# Varying a minibinder against an ANTAR domain-containing protein

The target is an ANTAR domain-containing protein from Alphaproteobacteria.

Target sequence: MTATLKRILNDLRQAKILVIHPKDEDGAALVDHLRRLGCEVRAAWPPPASIPGDIDTVFVQVGEAPTDAMVSLIEGANAAVVAIVTYESPTSIKAIIDLNAHGVITKPLRQLGVLTQFALARYRYGYEGRLANKVRKLEDTLKGRRTIEKAVKVLVEMNGVDEETAYKLIRDQATSKRVALVSVADGILAAQEAMRTFGFGISAQAGQKQPSGR

Starting binder sequence: NDPDDEYDREFAQRLVEFLRELPAQGDPRAELREQAANFRLPVEIADDEDIRRQFEALVAEIQ

The predicted pose of the binder on its target:
């Protein structure tokens, strides 16, 4: 076993695997091989109603056409999916696509092919998740910038300071309270909303400023 | 340095080194063709010129 293969194998040993395959010689050999790699392996046949929440990798035997139930089962999994096919045919290719499988192994099962498809499927699934997280973080950053910008404008209007000074006030408050800038900005916007509520209810001009008592 | 970018480069580098070592494990030419096809996506994701060059050189050898 090469040093490189050993590193890949060490990363895989933490996997919690569900094998959805008929209870035959091929299924047993697959389960035995994965267990010899050091993985925690559960087997199920027929396919279960749901994938246990702790499963992170699914090996699933693909027939000619997966049922809608099978597609829904696999779509609902938070797991890397390896399709097992007996023959490469137009029907099996369509099934792999419909299941959105991250890896594919073809019978007869070979230990090295299983290992590499196992590793690749987990990598592809993880990469997809990391991309989604990066997009989410960027969206959150942009939303936070807008929130801070709104709070700056509120302080400019209410306190008669320039934008640089308003931003500094927010930053100093965040530092003092040991919270994020966006948390301070949210507080400023919430305070503005409270003042608008008072102003809507009782801001009728009687020669006076904001009423008290709310 | 983004840890995710480093992870992707590390993974792709390990796969390329694995491909290079396959012939030493017997007569694996058919195995090498199969695994080379499988490894193209991680190499593309890594987007590293040195890794890509290593990979393409290996692919050229198995044609």
């Amino acid at each position: 076993m090469t040093a490189t293969l050993k590193r890949i194998l060490n990363d895989l040993r933490q996997a919690k695997i569900l094998v959805i395959h008929p209870k035959d010689e091929d299924g047993a050999a697959l389960v035995d091989h994965l267990r010899r790699l050091g993985c925690e392996v559960r087997a199920a046949w027929p396919p279960p109603a749901s994938i246990p929440g702790d499963i992170d990798t699914v090996f699933v035997q693909v027939g000619e056409a997966p049922t809608d139930a099978m597609v829904s089962l696999i779509e609902g999994a938070n797991a890397a999916v390896v399709a097992i096919v007996t023959y490469e045919s137009p029907t099996s290719i369509k099934a792999i696509i419909d299941l959105n499988a991250h890896g594919v192994i073809t019978k007869p099962l070979r230990q090295l092919g299983v290992l590499t498809q196992f590793a690749l499927a987990r990598y592809r699934y993880g990469y997809e998740g990391r991309l989604a997280n990066k997009v989410r973080k960027l969206e959150d950053t942009l939303k936070g910038r807008r929130t801070i910008e709104k709070a700056v404008k509120v302080l400019v209007e209410m306190n008669g300071v320039d934008e640089e000074t308003a931003y500094k006030l927010i930053r100093d408050q965040a530092t003092s309270k040991r919270v994020a800038l966006v948390s301070v900005a949210d507080g400023i916007l919430a305070a503005q909303e409270a003042m608008r509520t008072f102003g809507f209810g009782i801001s009728a001009q009687a020669g006076q400023k904001q009423p008290s008592g709310r | 340095n983004d840890p995710d970018d480093e992870y992707d480069r590390e993974f792709a580098q390990r796969l390329v080194e694995f491909l290079r070592e396959l012939p030493a494990q017997g007569d694996p030419r058919a195995e090498l063709r199969e695994q080379a096809a499988n490894f193209r996506l991680p190499v593309e994701i890594a987007d590293d010129e040195d890794i890509r060059r290593q990979f393409e050189a290996l692919v050229a050898e198995i044609q």

All structures and binding effects described here are computed predictions, and none is an experimental measurement.

## The leucine patch and its edges

What happens with F18W, which enlarges a ring on the binder's first helix that rests against the target's Leu5, Leu112 and Thr116? Predicted affinity increases, and this variant becomes the best design so far. Trp18 keeps both leucines and trades Thr116 for the target's Ile8 and Leu115, so the broader ring probably covers this nonpolar patch more fully.

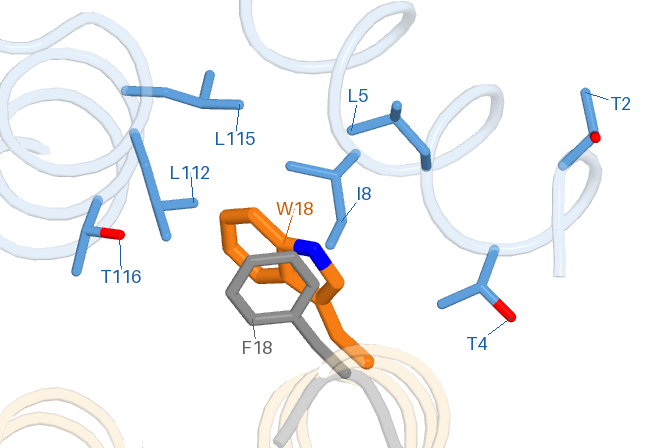
F18W near the target's Leu5, Ile8, Leu112 and Leu115, with the old side chain in gray, the new one in orange and target residues in blue. These views use one predicted model apiece and draw its polar contacts as dashes; some don't hold up in repeat predictions, and the text doesn't count them.

The binder's Glu21 hydrogen-bonds to the target's Thr4 and Met1 backbone, while Gln35, on the binder's second helix, touches the target's Leu112 and hydrogen-bonds to Thr116. How do E21I and Q35I fare together? They are predicted to destabilize the complex severely and are dropped. No reliable binding arrangement emerges. Isoleucine side chains cannot form those hydrogen bonds, but either mutation could be responsible.

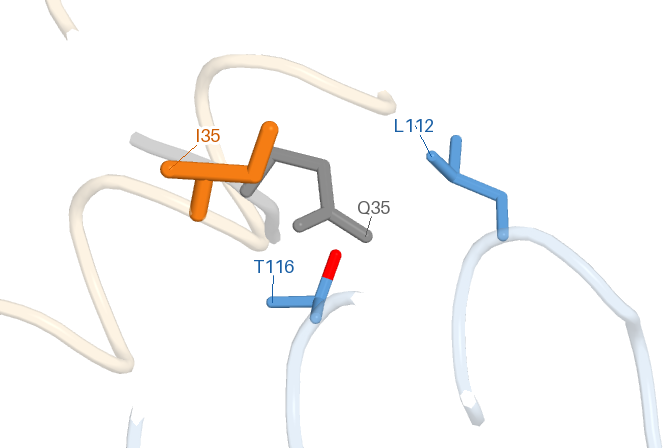
Q35I beside the target's Leu112 and Thr116, with the variant superimposed on the earlier design's pose.

What if Q35L replaces that same glutamine, while D4Q removes a first-helix charge paired with the target's Arg130? This variant is predicted to bind far worse, and its position on the target is uncertain. Losing Gln35 is common to both double mutations, which casts suspicion on it, although the missing salt bridge could also explain this result.

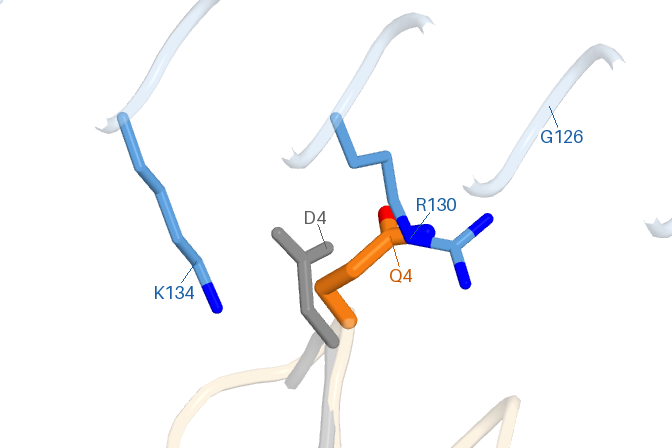
D4Q near the target's Arg130 and Lys134, with the variant superimposed on the earlier design's pose.

Phe11, on the binder's first helix, lies against the target's Leu120 and Tyr123. What does F11I do? The modelled interface deteriorates sharply, leaving no dependable pose. Isoleucine is also hydrophobic, so the reach and flat face of the ring seem to matter.

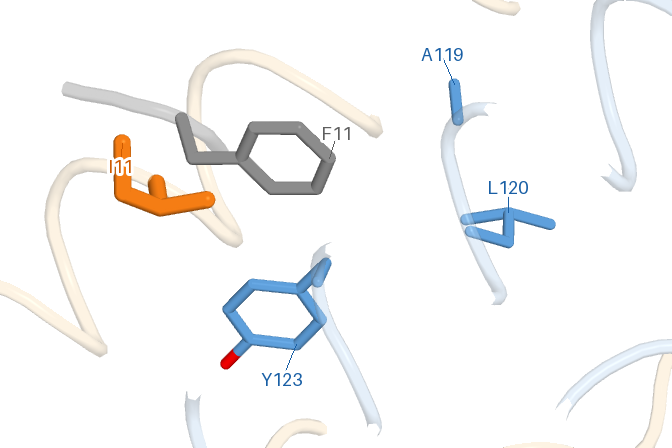
F11I beside the target's Ala119, Leu120 and Tyr123.

The binder's Glu17, on the first helix, only grazes the target's Thr4, and Asp27 in the following loop has no lasting target contact. What comes of combining E17D and D27Y? Predicted affinity increases greatly, and both join Trp18 in the best design so far. Asp17 settles against Thr4, and Tyr27 reaches the target's Leu112. Extra cover for that leucine is a plausible reason, but the two contributions cannot be separated.

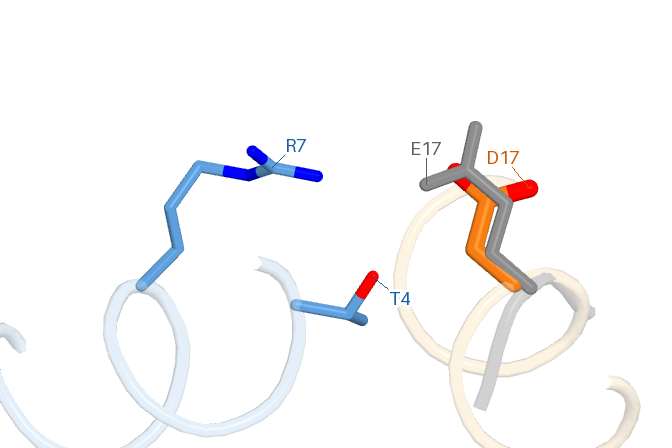
E17D near the target's Thr4 and Arg7.

## Around the target's tyrosines and Leu112

Asp8, on the binder's first helix, touches the target's Tyr123 and Tyr127, hydrogen-bonds to the former and makes a salt bridge with Arg130. How does a large aromatic do here, in D8W? It is predicted to be very harmful, and the binder can no longer be placed reliably. Tryptophan lacks the carboxylate behind both polar interactions and may also crowd the site.

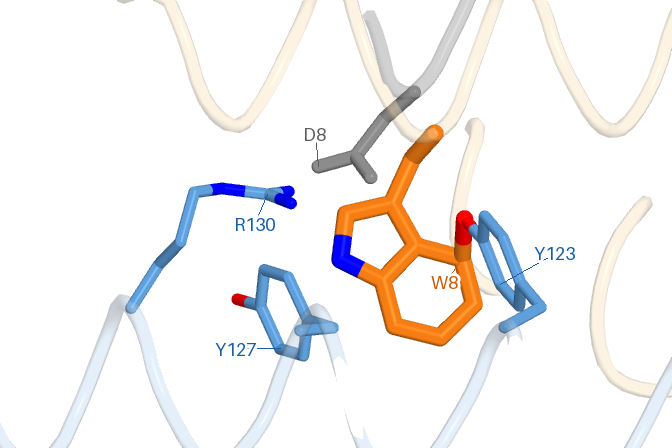
D8W beside the target's Tyr123, Tyr127 and Arg130.

What does Y27L change, given that the binder's Tyr27 leans on the target's Leu112? Predicted affinity stays about the same, and Tyr27 is retained. Leu27 makes the same contact, although the binder's Leu22 loses its own with Leu112. A nonpolar surface appears sufficient at this loop position, with or without a ring.

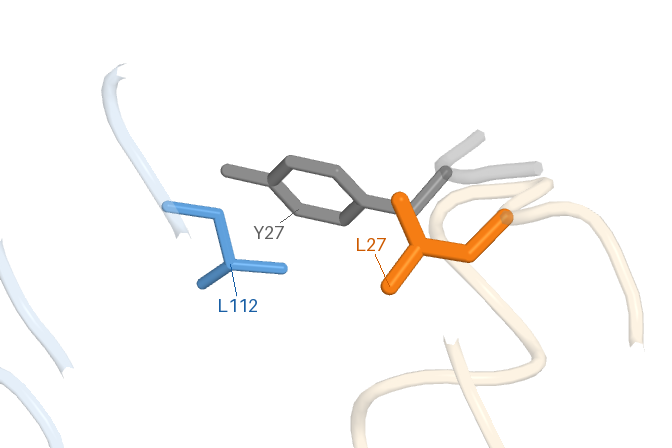
Y27L next to the target's Leu112.

On the binder's first helix, Tyr7 lies against the target's Tyr123 and Arg130. How does the complex respond to Y7Q? The mutation is predicted to be harmless but brings no gain, so it is not kept. Gln7 only brushes Arg130, while elsewhere the binder's Arg14 meets the target's Ile8 and its Leu22 leaves Leu112. The tyrosine's contacts may contribute less than their appearance suggests.

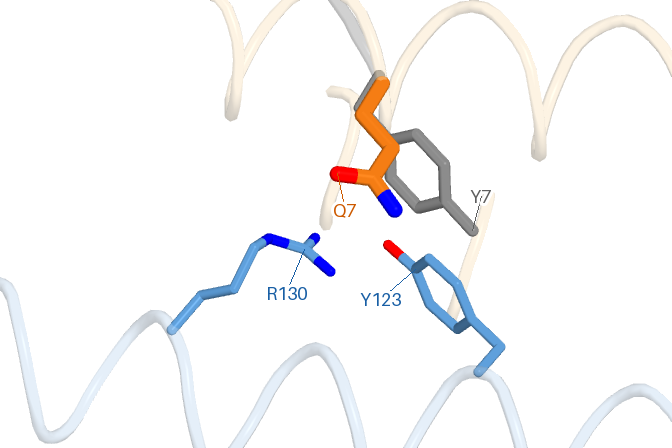
Y7Q beside the target's Tyr123 and Arg130.

What about I45K, which puts a charge where the binder's second helix meets the target's Tyr127? Predicted affinity decreases. Lys45 still touches that ring, so the contacts alone do not explain the loss. A compact hydrophobic side chain may suit the spot better than a flexible, charged one.

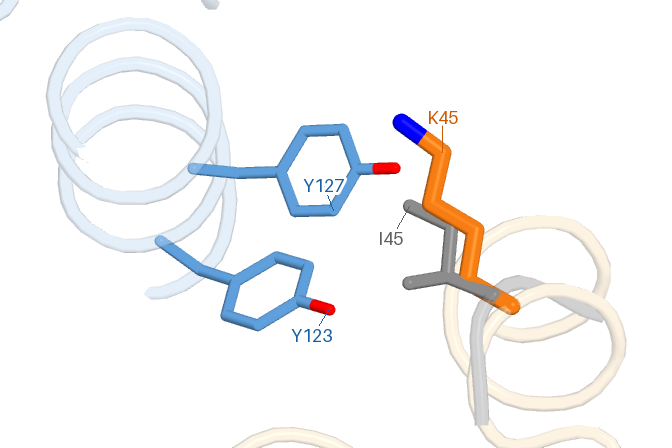
I45K near the target's Tyr123 and Tyr127.

The binder's Trp18 spans the target's Leu5, Ile8, Leu112 and Leu115, and its Tyr27 also touches Leu112. What follows from W18H together with Y27L? The variant is predicted to bind worse. His18 reaches only Leu5 and Ile8, and Leu112 keeps its contact with the binder's Leu27 but loses Leu22. Since Y27L alone makes little difference, the smaller, more polar histidine is the likely cause.

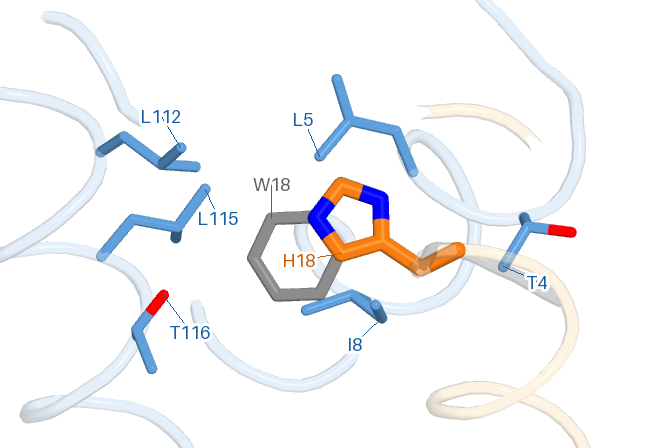
W18H among the target's Leu5, Ile8, Leu112 and Leu115.

Leu22, late in the binder's first helix, also rests on the target's Leu112. Does L22F make a difference? The modelled interface is about as good as before, and Leu22 stays. Phe22 keeps the contact, while the binder's Phe39 gains one with the target's Leu120 and its Asn38 loses a hydrogen bond to the target's Gln117. Either hydrophobic shape seems acceptable.

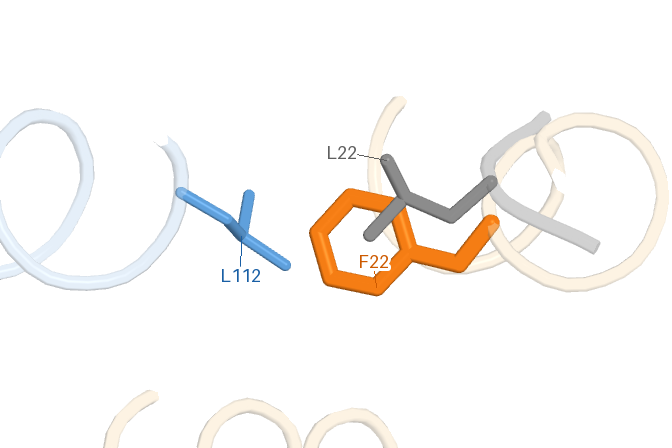
L22F next to the target's Leu112.

How does D8F fare, placing phenylalanine where the binder's Asp8 engages the target's Tyr123, Tyr127 and Arg130? It is predicted to destabilize the complex greatly, and no trustworthy pose results. Both aromatics behave alike here, which suggests that a ring cannot make up for the aspartate's charge, hydrogen bond or small size.

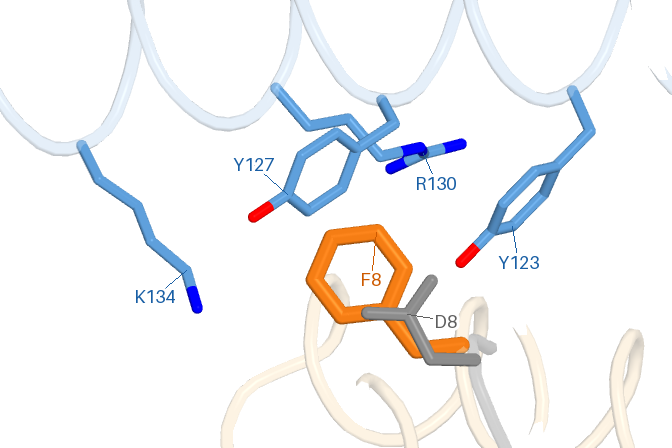
D8F near the target's Tyr123, Tyr127, Arg130 and Lys134.

And what if L22H puts histidine in place of the binder's leucine against the target's Leu112? Predicted affinity decreases steeply. His22 makes no lasting contact with the target, and the binder's distant Asp4 stops packing against the target's Lys134. Because phenylalanine is tolerated here, polarity is a likelier problem than ring shape.

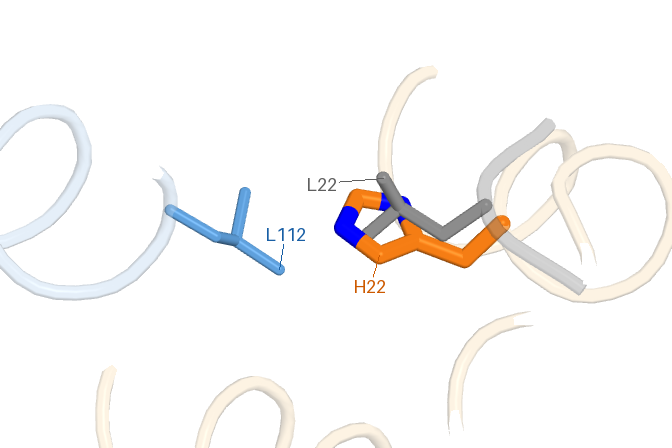
L22H next to the target's Leu112.

## Along the target's N-terminal helix

Arg14, on the binder's first helix, forms a salt bridge with the target's Asp11 but sits near its positively charged Arg7. What happens when R14G removes the side chain? The modelled interface improves, making this the best design so far. Gly14 lightly touches the target's Thr4, Leu5 and Ile8. The binder's Phe11 and Leu15 now reach Ile8 as Trp18 leaves it, and its Asp17 takes over from Glu21 in hydrogen-bonding to the target's Thr2. Less repulsion and a closer fit probably outweigh the lost salt bridge and glycine's usual cost to a helix.

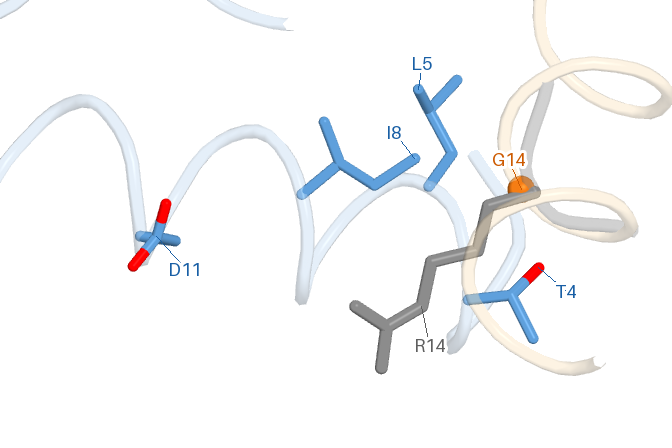
R14G near the target's Thr4, Leu5, Ile8 and Asp11.

With the binder's Phe11 now touching the target's Ile8 and Tyr123, what is the effect of F11W? The mutation is predicted to be harmful. Trp11 keeps both contacts and adds the target's Ala119, but the binder's Asp8 loses touch with the target's Tyr127. The bulkier ring may disturb the neighboring fit.

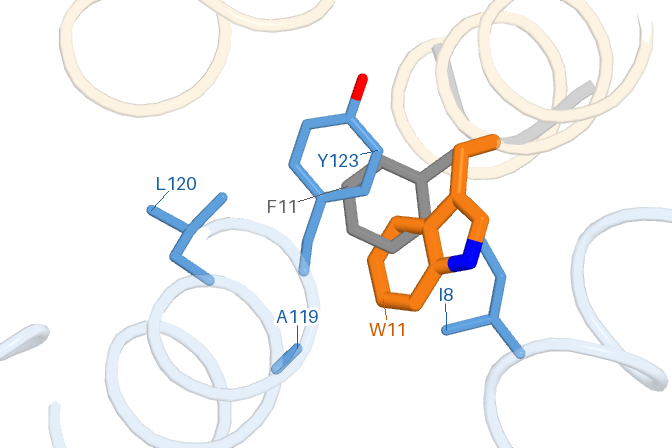
F11W among the target's Ile8, Ala119, Leu120 and Tyr123.

Glu10, on the binder's first helix, forms a salt bridge with the target's Arg7. Does shortening it with E10D matter? The variant is predicted to bind better, and the mutation is kept. Asp10 makes the same salt bridge, so the contacts offer no clear explanation, though a shorter side chain may give up less freedom on pairing.

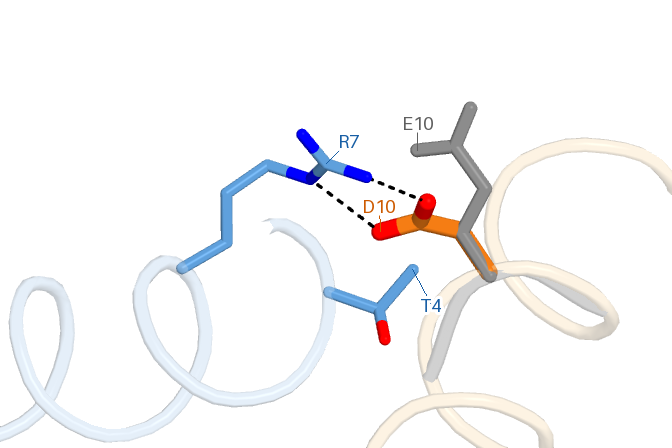
E10D beside the target's Thr4 and Arg7.

## The interface as a whole

The best design overall carries E10D, R14G, E17D, F18W and D27Y. It is predicted to bind far better than the starting design, and its interface is modelled with confidence.

Final binder sequence: NDPDDEYDRDFAQGLVDWLRELPAQGYPRAELREQAANFRLPVEIADDEDIRRQFEALVAEIQ

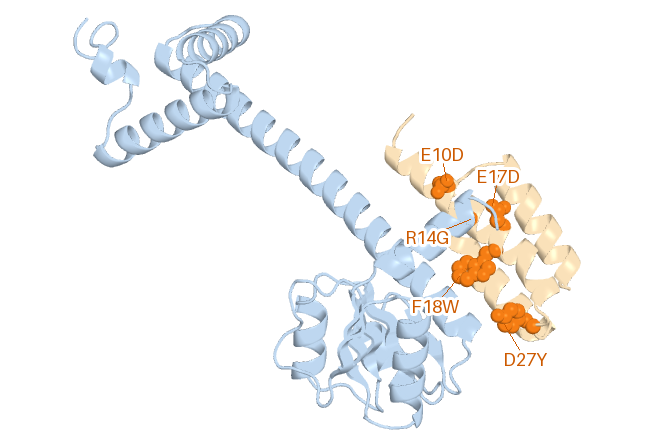
The whole final complex, with the target in pale blue, the binder in pale orange and side chains that differ from the start as orange spheres.

The predictions favor hydrophobic cover over the target's leucine patch. At binder position 18, tryptophan does better than phenylalanine and, apparently, histidine. Against the target's Leu112, position 22 accepts leucine or phenylalanine but not histidine, and position 27 accepts tyrosine or leucine. Nearby, the binder's Gln35 seems worth keeping for its hydrogen bond to the target's Thr116, although it is never changed alone.

Around the target's Tyr123, Tyr127 and Arg130, the predictions favor aspartate over aromatics at binder position 8, phenylalanine over both isoleucine and tryptophan at 11, and isoleucine over lysine at 45. Position 7 is more forgiving.

Along the target's N-terminal helix, they favor short binder side chains: aspartate at 10, glycine over arginine at 14, and possibly aspartate at 17. The changes to avoid, by these predictions, are placing positive charge near the target's Arg7, putting polar groups against its leucines, and trading the binder's well-paired polar side chains for hydrophobic ones.